# Shaping a minibinder for a DUF4440 protein

The target was a DUF4440 domain-containing protein from Limosilactobacillus, possibly a single domain of it.

Target sequence: MTRSDEEAVVEIYRAENRAMVERDQATLERILAETMTLTHMTGYVQPRQEWIAQIMDGKMKYYSSTEERVFDVVVEGYQASLVGQNRVKASVWGGGVSTWPLQMRVNLKRQAGRWQIVSQVASTY

Starting binder, 73 residues: SNYSNINLASFTKAELKGYIDLLRKFLKFLKGQIAEIEAKPVKSDRDIEKLAEYNADIDRTERQLAEAIEALQ

Structure prediction before any mutation:
Amino acid sequence: MTRSDEEAVVEIYRAENRAMVERDQATLERILAETMTLTHMTGYVQPRQEWIAQIMDGKMKYYSSTEERVFDVVVEGYQASLVGQNRVKASVWGGGVSTWPLQMRVNLKRQAGRWQIVSQVASTY
Amino acid sequence: SNYSNINLASFTKAELKGYIDLLRKFLKFLKGQIAEIEAKPVKSDRDIEKLAEYNADIDRTERQLAEAIEALQ
């Protein structure tokens, strides 16, 4: 059974949100391109390796991520983008627990038959 | 808008207080990272680049913090 490219990239976004909460390092390493950066809502540009390490060492604690919308899903050949809106309950860098309305603009590329996230930029909605 | 992707006008008072707390913790993180690099007897080119990036992050974060504190008033 073949999943469309649109369905595949949306599932990668959903898998990322599950993996953040579950601290699933193997999934994050599989779906995030080696050079991926995450631009936090503050403007901090965090490399993939630092972000995964901080999820695993507890500096980035994600308690829940509740999806509200995924939209503007565009696939053009080996490139794709989408916008996701989740309410994310987190504690970062020793801060208190807060729930953030995070909008993610996610860019993906397909290589060797699989999609990976190559960059993502957070804002609030 | 602001220096980042945040609409402060849409924050509740509780969200604004959480945001201020986050910014203070992030400043502490950045200063810690700088201190670790500065303690090294020999710094790589990458270390020097990180120092410049962290200092720029501090400047942006201090401006964001000032804006958030004013918005809470």

The target's site comprised three main stretches: Thr39 to Val45, Val92 to Pro101, and Val121 to Tyr125. They offered nonpolar side chains for packing and backbone groups for hydrogen bonding, which the binder faced with an N-terminal loop and two helices. All structures and outcomes here were computed, and none was measured.

Mutations always refer to the binder, and each round started from the best design so far.

## Round 1: Pro41→Gly

Binder Pro41 sat in a loop, with no steady target contact. The model suggested that Pro41→Gly left affinity about where it was, and the mutation was not kept. Glycine made no contact either, so the extra flexibility probably mattered little.

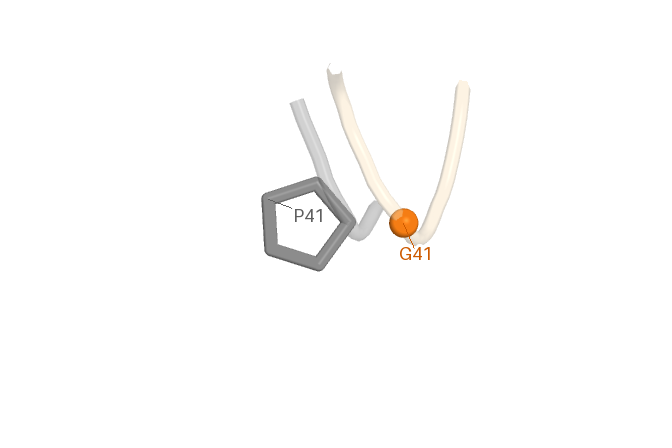
Pro41→Gly, with old side chains gray, new ones orange and target residues blue, though none lay close enough to draw here. These views use one predicted model apiece and draw its polar contacts as dashes; some don't hold up in repeat predictions, and the text doesn't count them.

## Round 2: Ile6→Phe

Ile6, in the binder's N-terminal loop, rested against target Met41. With Ile6→Phe, predicted affinity worsened. The ring reached target Met41 and Thr124, but binder Asn5 lost its contact with target Ser123 and its backbone hydrogen bond to target Thr124. The added bulk may have displaced the loop.

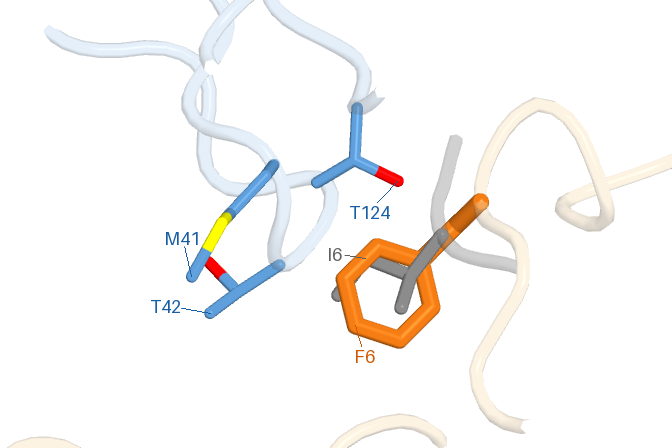
Ile6→Phe beside target Met41, Thr42 and Thr124.

## Round 3: Phe11→Arg, Phe29→Arg

Binder loop residue Phe11 touched target Trp100 and Thr124, while Phe29 in helix 1 touched target Tyr44 and Trp93. With arginine at both, the complex was predicted to be far looser. No reliable pose emerged. Charged groups probably substituted poorly for rings on these aromatic patches, though the two effects could not be separated.

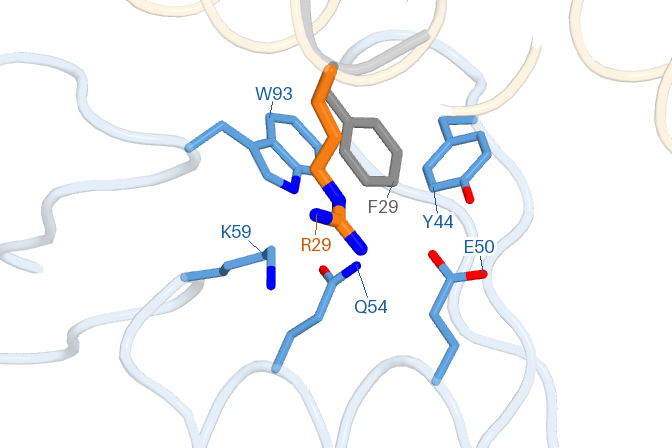
Phe29→Arg, overlaid on the earlier pose, near target Tyr44, Glu50 and Trp93.

## Round 4: Ser10→Lys, Asp57→Tyr

Binder loop residue Ser10 only grazed target Tyr125, as Asp57 in helix 2 did target Tyr44. The model suggested that the two mutations raised affinity, and this became the best design so far.

Lys10 made no steady contact, whereas Tyr57 packed against target Tyr44 and hydrogen-bonded to the backbone of target Val45. Binder Tyr19 gained target Met41, and binder Leu22 exchanged target Trp100 for Thr42 and Trp93, while binder Arg60 lost its contacts with target Thr42 and Gly43. Tyrosine's pairing of ring and hydroxyl plausibly suited this strand, but neither mutation was tested alone.

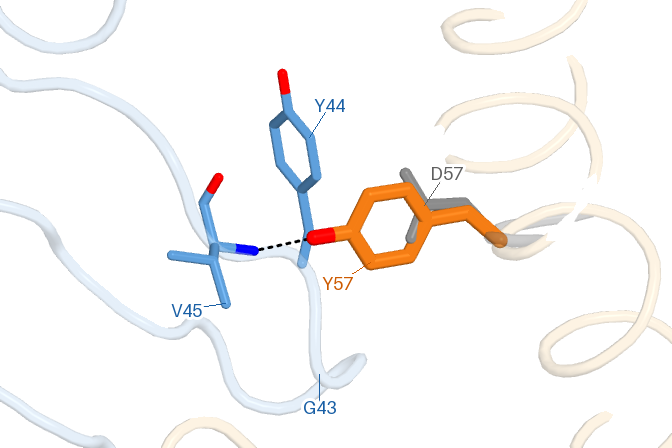
Asp57→Tyr beside target Gly43, Tyr44 and Val45.

## Round 5: Leu22→Ile, Phe26→Arg

In the binder's first helix, Leu22 touched target Met41, Thr42, Val92 and Trp93, and Phe26 touched target Thr42, Tyr44 and Trp93. With both mutated, predicted affinity worsened greatly. The binder could not be placed with confidence. Burying a charge was a plausible cost, and isoleucine's different branching may also have disturbed packing.

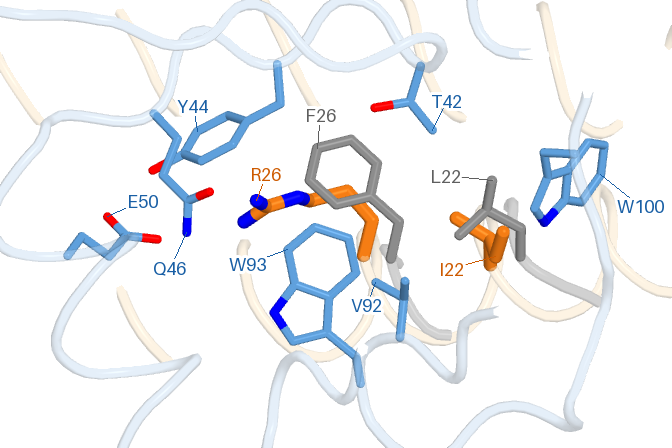
Leu22→Ile and Phe26→Arg among target Thr42, Tyr44, Val92 and Trp93.

## Round 6: Leu23→Phe

Binder Leu23, in helix 1, lay against target Thr42. The complex bearing Leu23→Phe was predicted to be looser. Phenylalanine kept that contact and binder Leu22 regained target Trp100, but binder Ile6, Phe11 and Gln64 lost links to target Met41, Thr124 and Thr42, respectively. The larger ring may have shifted how the binder sat.

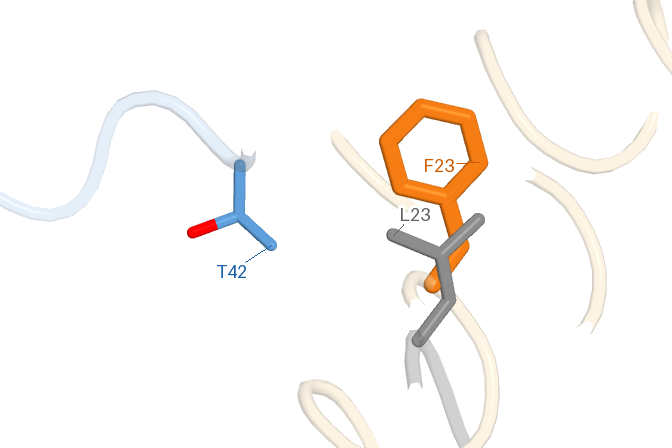
Leu23→Phe beside target Thr42.

## Round 7: Ser1→Val

Ser1, at the binder's tip, had no lasting target contact. The model suggested that Ser1→Val left affinity about the same, and it was not retained. Valine also found no partner, as might be expected at a free chain end.

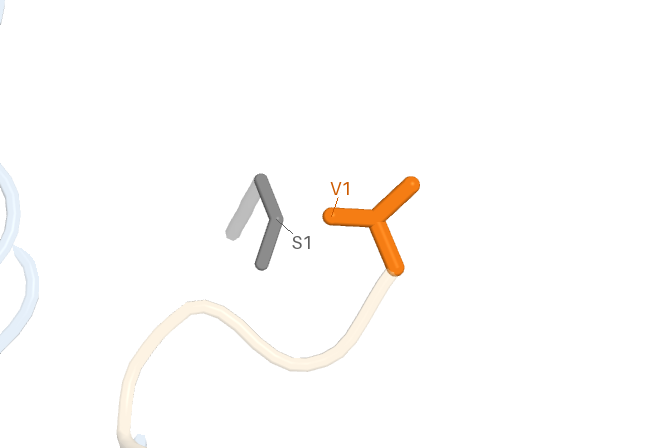
Ser1→Val, with the old binder overlaid on the new pose and no target residue nearby.

## Round 8: Leu22→Tyr, Ala56→Lys, Tyr57→Ser

Binder Leu22 bridged the target loops carrying Met41 and Trp93. In helix 2, Ala56 had no steady partner and Tyr57 held target Tyr44 and Val45. After the three mutations, predicted affinity fell sharply.

Tyr22 kept leucine's partners, Lys56 found none, and Ser57 merely brushed target Tyr44. New hydrogen bonds from binder Arg60 to the target backbone did not compensate. Losing the ring at 57, crowding at 22, or both could explain the drop.

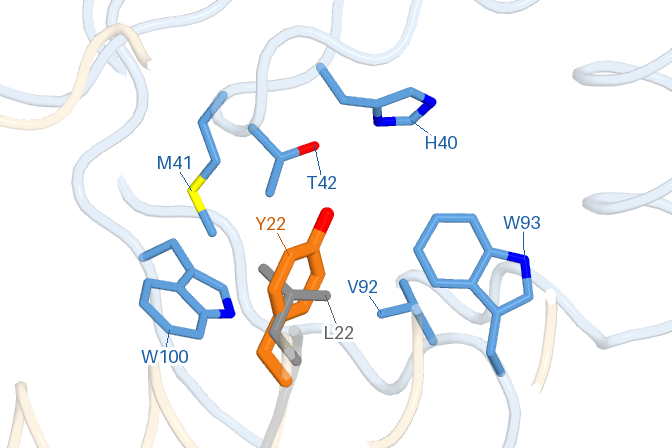
Leu22→Tyr among target Met41, Thr42, Val92 and Trp93.

## Round 9: Tyr19→Val, Phe26→Trp

In helix 1, binder Tyr19 contacted target Met41 and Trp100, and binder Phe26 contacted target Thr42, Tyr44 and Trp93. The doubly mutated complex was predicted to be much looser.

Val19 retained only target Trp100. Trp26 kept its partners, but binder Leu22 lost target Thr42 and Val92, and binder Lys25 lost target Trp93, although the N-terminal loop gained contacts. An oversized ring may have pried neighbours away while valine left a gap.

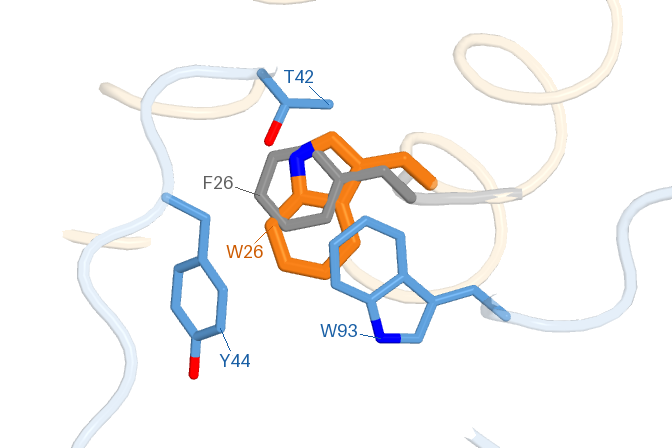
Phe26→Trp beside target Thr42, Tyr44 and Trp93.

## Round 10: Tyr3→Phe, Tyr19→Ile, Gln64→His

Binder loop residue Tyr3 skimmed target Thr39, Gly43 and Val121. Binder Tyr19 touched target Met41 and Trp100, and Gln64 in helix 2 hydrogen-bonded to the backbone of target Thr42. With all three mutated, predicted affinity was roughly maintained, and the set was not adopted.

Phe3 and His64 had no steady contacts, while Ile19 kept target Trp100. The lost interactions were perhaps minor, or offset as binder Asn5 and Leu22 gained target Ala122 and Trp100, respectively.

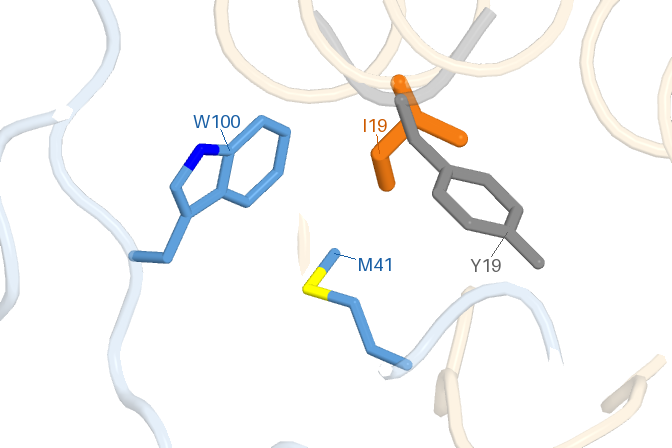
Tyr19→Ile beside target Met41 and Trp100.

## Round 11: Ile6→Arg

Binder Ile6 still leaned on target Met41. The complex bearing Ile6→Arg was predicted to be far looser. No dependable pose was found, but a long, charged side chain probably made a poor partner for nonpolar methionine.

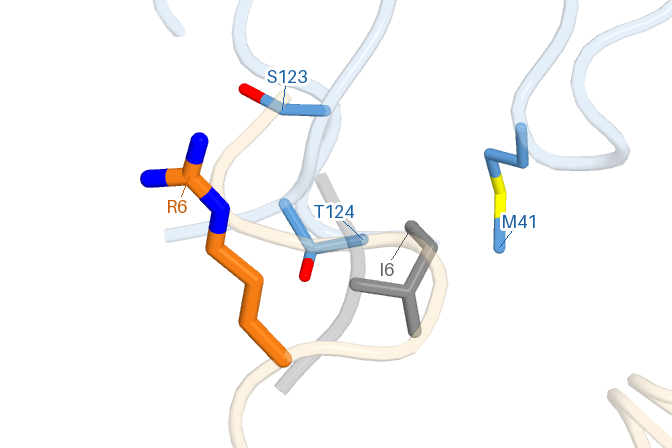
Ile6→Arg, overlaid on the earlier pose, near target Met41, Ser123 and Thr124.

## Round 12: Phe29→Ile, Tyr57→Val

Binder Phe29 and Tyr57 both lay against target Tyr44, and also reached target Trp93 and Val45, respectively. The model suggested that this pair of mutations left affinity far lower. The pose was too uncertain to read. Shorter, β-branched side chains may have failed to cover target Tyr44, or weakened the binder's helices.

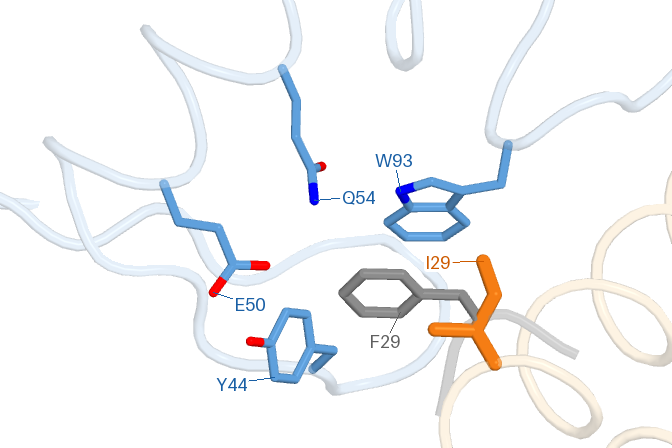
Phe29→Ile near target Tyr44, Glu50, Gln54 and Trp93.

## Round 13: Lys25→Val, Tyr57→Phe

Binder Lys25, in helix 1, ran along target Trp93, Gly94 and Gly95, while binder Tyr57 engaged target Tyr44 and Val45. With both replaced, predicted affinity worsened.

Val25 missed target Gly94. Phe57 packed against target Gly43 and Tyr44 but lacked the hydrogen bond, and binder Gln64 lost its own to target Thr42. Reach at 25, the hydroxyl at 57, or both probably mattered.

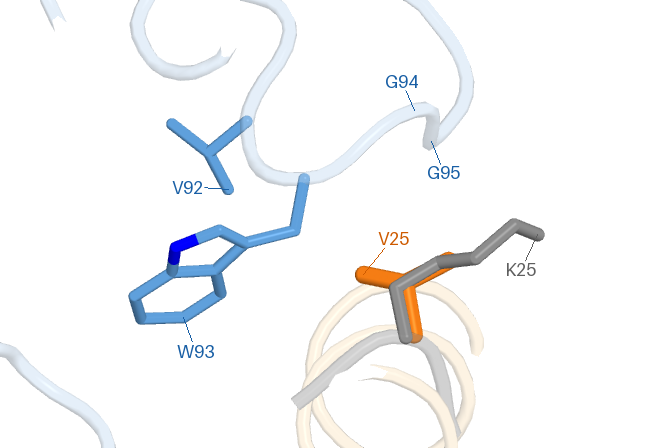
Lys25→Val beside target Val92 to Gly95.

## Round 14: Lys25→Arg, Gln33→Lys, Pro41→Gly

Binder Lys25 touched target Trp93 to Gly95, whereas binder Gln33, in helix 1, and Pro41 had no steady partners. The triply mutated complex was predicted to be tighter, giving a new best design so far.

Arg25 preserved the packing and added a hydrogen bond to the backbone of target Gly94, while Lys33 lightly touched target Glu50. Glycine-rich loops expose backbone oxygens that suit arginine, and lysine may have added charge attraction. Neither was isolated, though Pro41→Gly alone had made little difference.

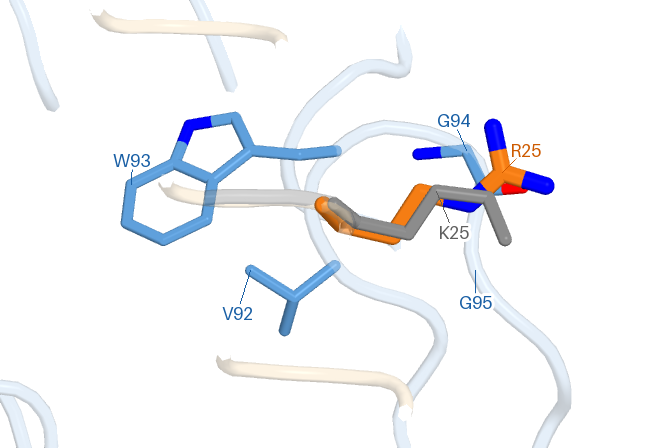
Lys25→Arg beside target Val92 to Gly95.

## Round 15: Ile6→Pro, Tyr54→Arg, Tyr57→Asn

Binder Ile6 now touched target Met41 and Ser123. In helix 2, Tyr54 grazed target Tyr44 and Tyr57 held target Tyr44 and Val45. The model suggested that the three mutations lowered affinity.

The binder adopted a different pose, with Pro6 against target Tyr44 and Trp93, Arg54 hydrogen-bonded to target Thr124, and Asn57 just reaching target Met41. Removing aromatic contacts around target Tyr44 may have released the original orientation.

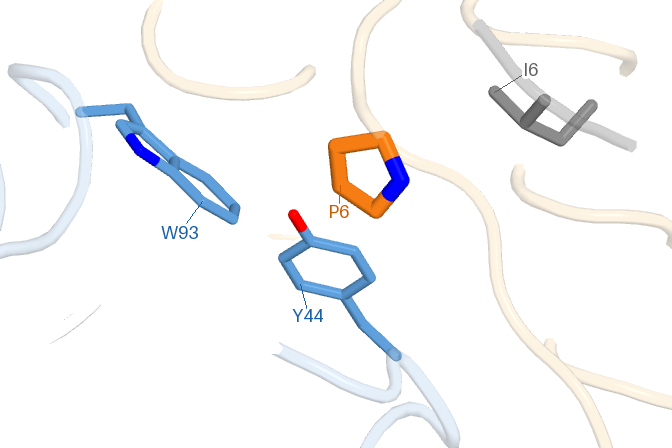
Ile6→Pro near target Tyr44 and Trp93, with the old binder overlaid on the new pose.

## Round 16: Asn7→Asp, Arg25→Lys

Binder loop residue Asn7 had no steady contact, and binder Arg25 lay along target Trp93 to Gly95. With both mutated, predicted affinity held roughly level, and the pair was not kept.

Asp7 found no partner. Lys25 kept the packing without the hydrogen bond, and binder Leu22 lost target Met41. That bond alone therefore seemed unlikely to explain round 14.

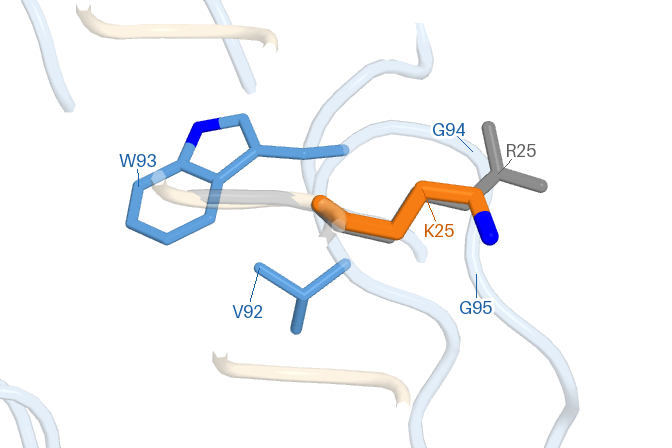
Arg25→Lys beside target Val92 to Gly95.

## Round 17: Tyr54→Arg

Binder Tyr54 made only glancing contact with target Tyr44. The complex bearing Tyr54→Arg was predicted to be looser. Arginine had no steady partner, and so small a change in contacts did not explain the result.

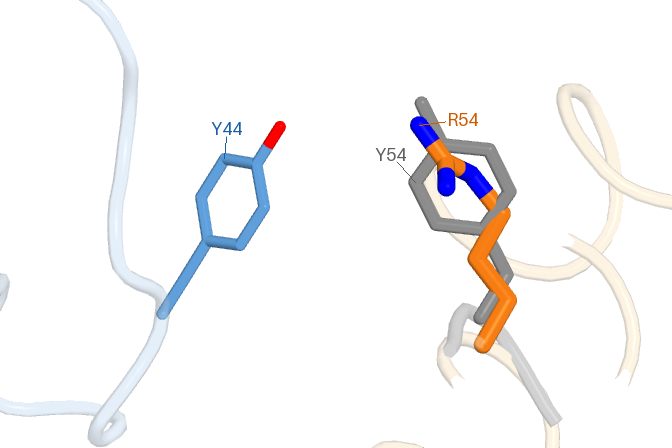
Tyr54→Arg near target Tyr44.

## Round 18: Ile6→Pro

Binder Ile6 rested on target Met41 and Ser123. The model suggested that Ile6→Pro raised affinity, and it was kept.

Proline retained target Met41, while binder Tyr3 gained packing against that residue and hydrogen bonds to the backbone of target Met41 and Thr42. Proline's rigid ring may have steered the loop into place. In round 15, the accompanying mutations had apparently masked this benefit.

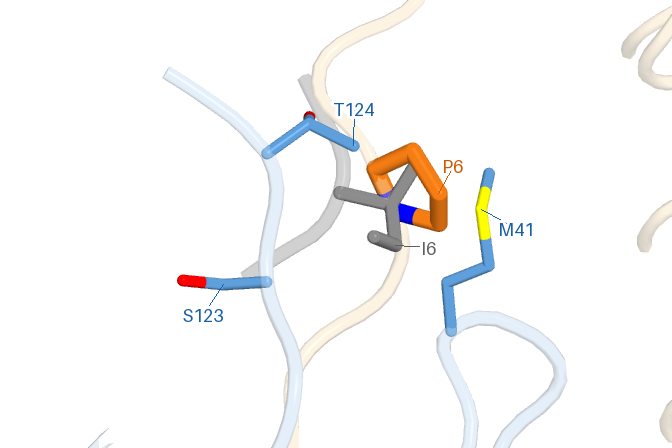
Ile6→Pro beside target Met41, Ser123 and Thr124.

## The resulting design

Best design overall: SNYSNPNLAKFTKAELKGYIDLLRRFLKFLKGKIAEIEAKGVKSDRDIEKLAEYNAYIDRTERQLAEAIEALQ

It carried Ile6→Pro, Ser10→Lys, Lys25→Arg, Gln33→Lys, Pro41→Gly and Asp57→Tyr. It was predicted to bind far better than the starting design, with a confidently modelled interface.

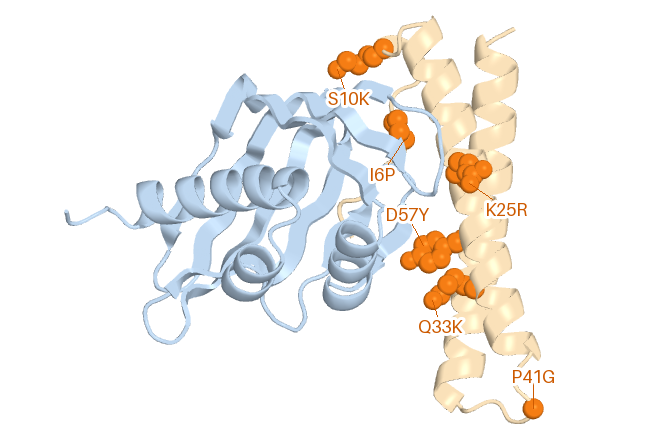
The final complex, with the target pale blue, the binder pale orange and mutated side chains as orange spheres.

## What this target wanted from a binder

The predictions favored a nonpolar core of binder Leu22, Phe26 and Phe29 across target Met41, Thr42, Tyr44, Val92 and Trp93. Binder Phe11 and Tyr19 covered target Trp100, with isoleucine tolerated at 19 in one combination.

Around that core, they favored side chains that both packed and bonded to the target backbone: tyrosine at binder positions 3 and 57, and arginine at 25, where lysine's packing served about as well. Position 6 did best with compact, nonpolar proline.

They disfavored phenylalanine at binder positions 6 or 23 and arginine at 6 or 54. Judging from combined mutations only, they also argued against charging or resizing the core and against giving up Tyr57.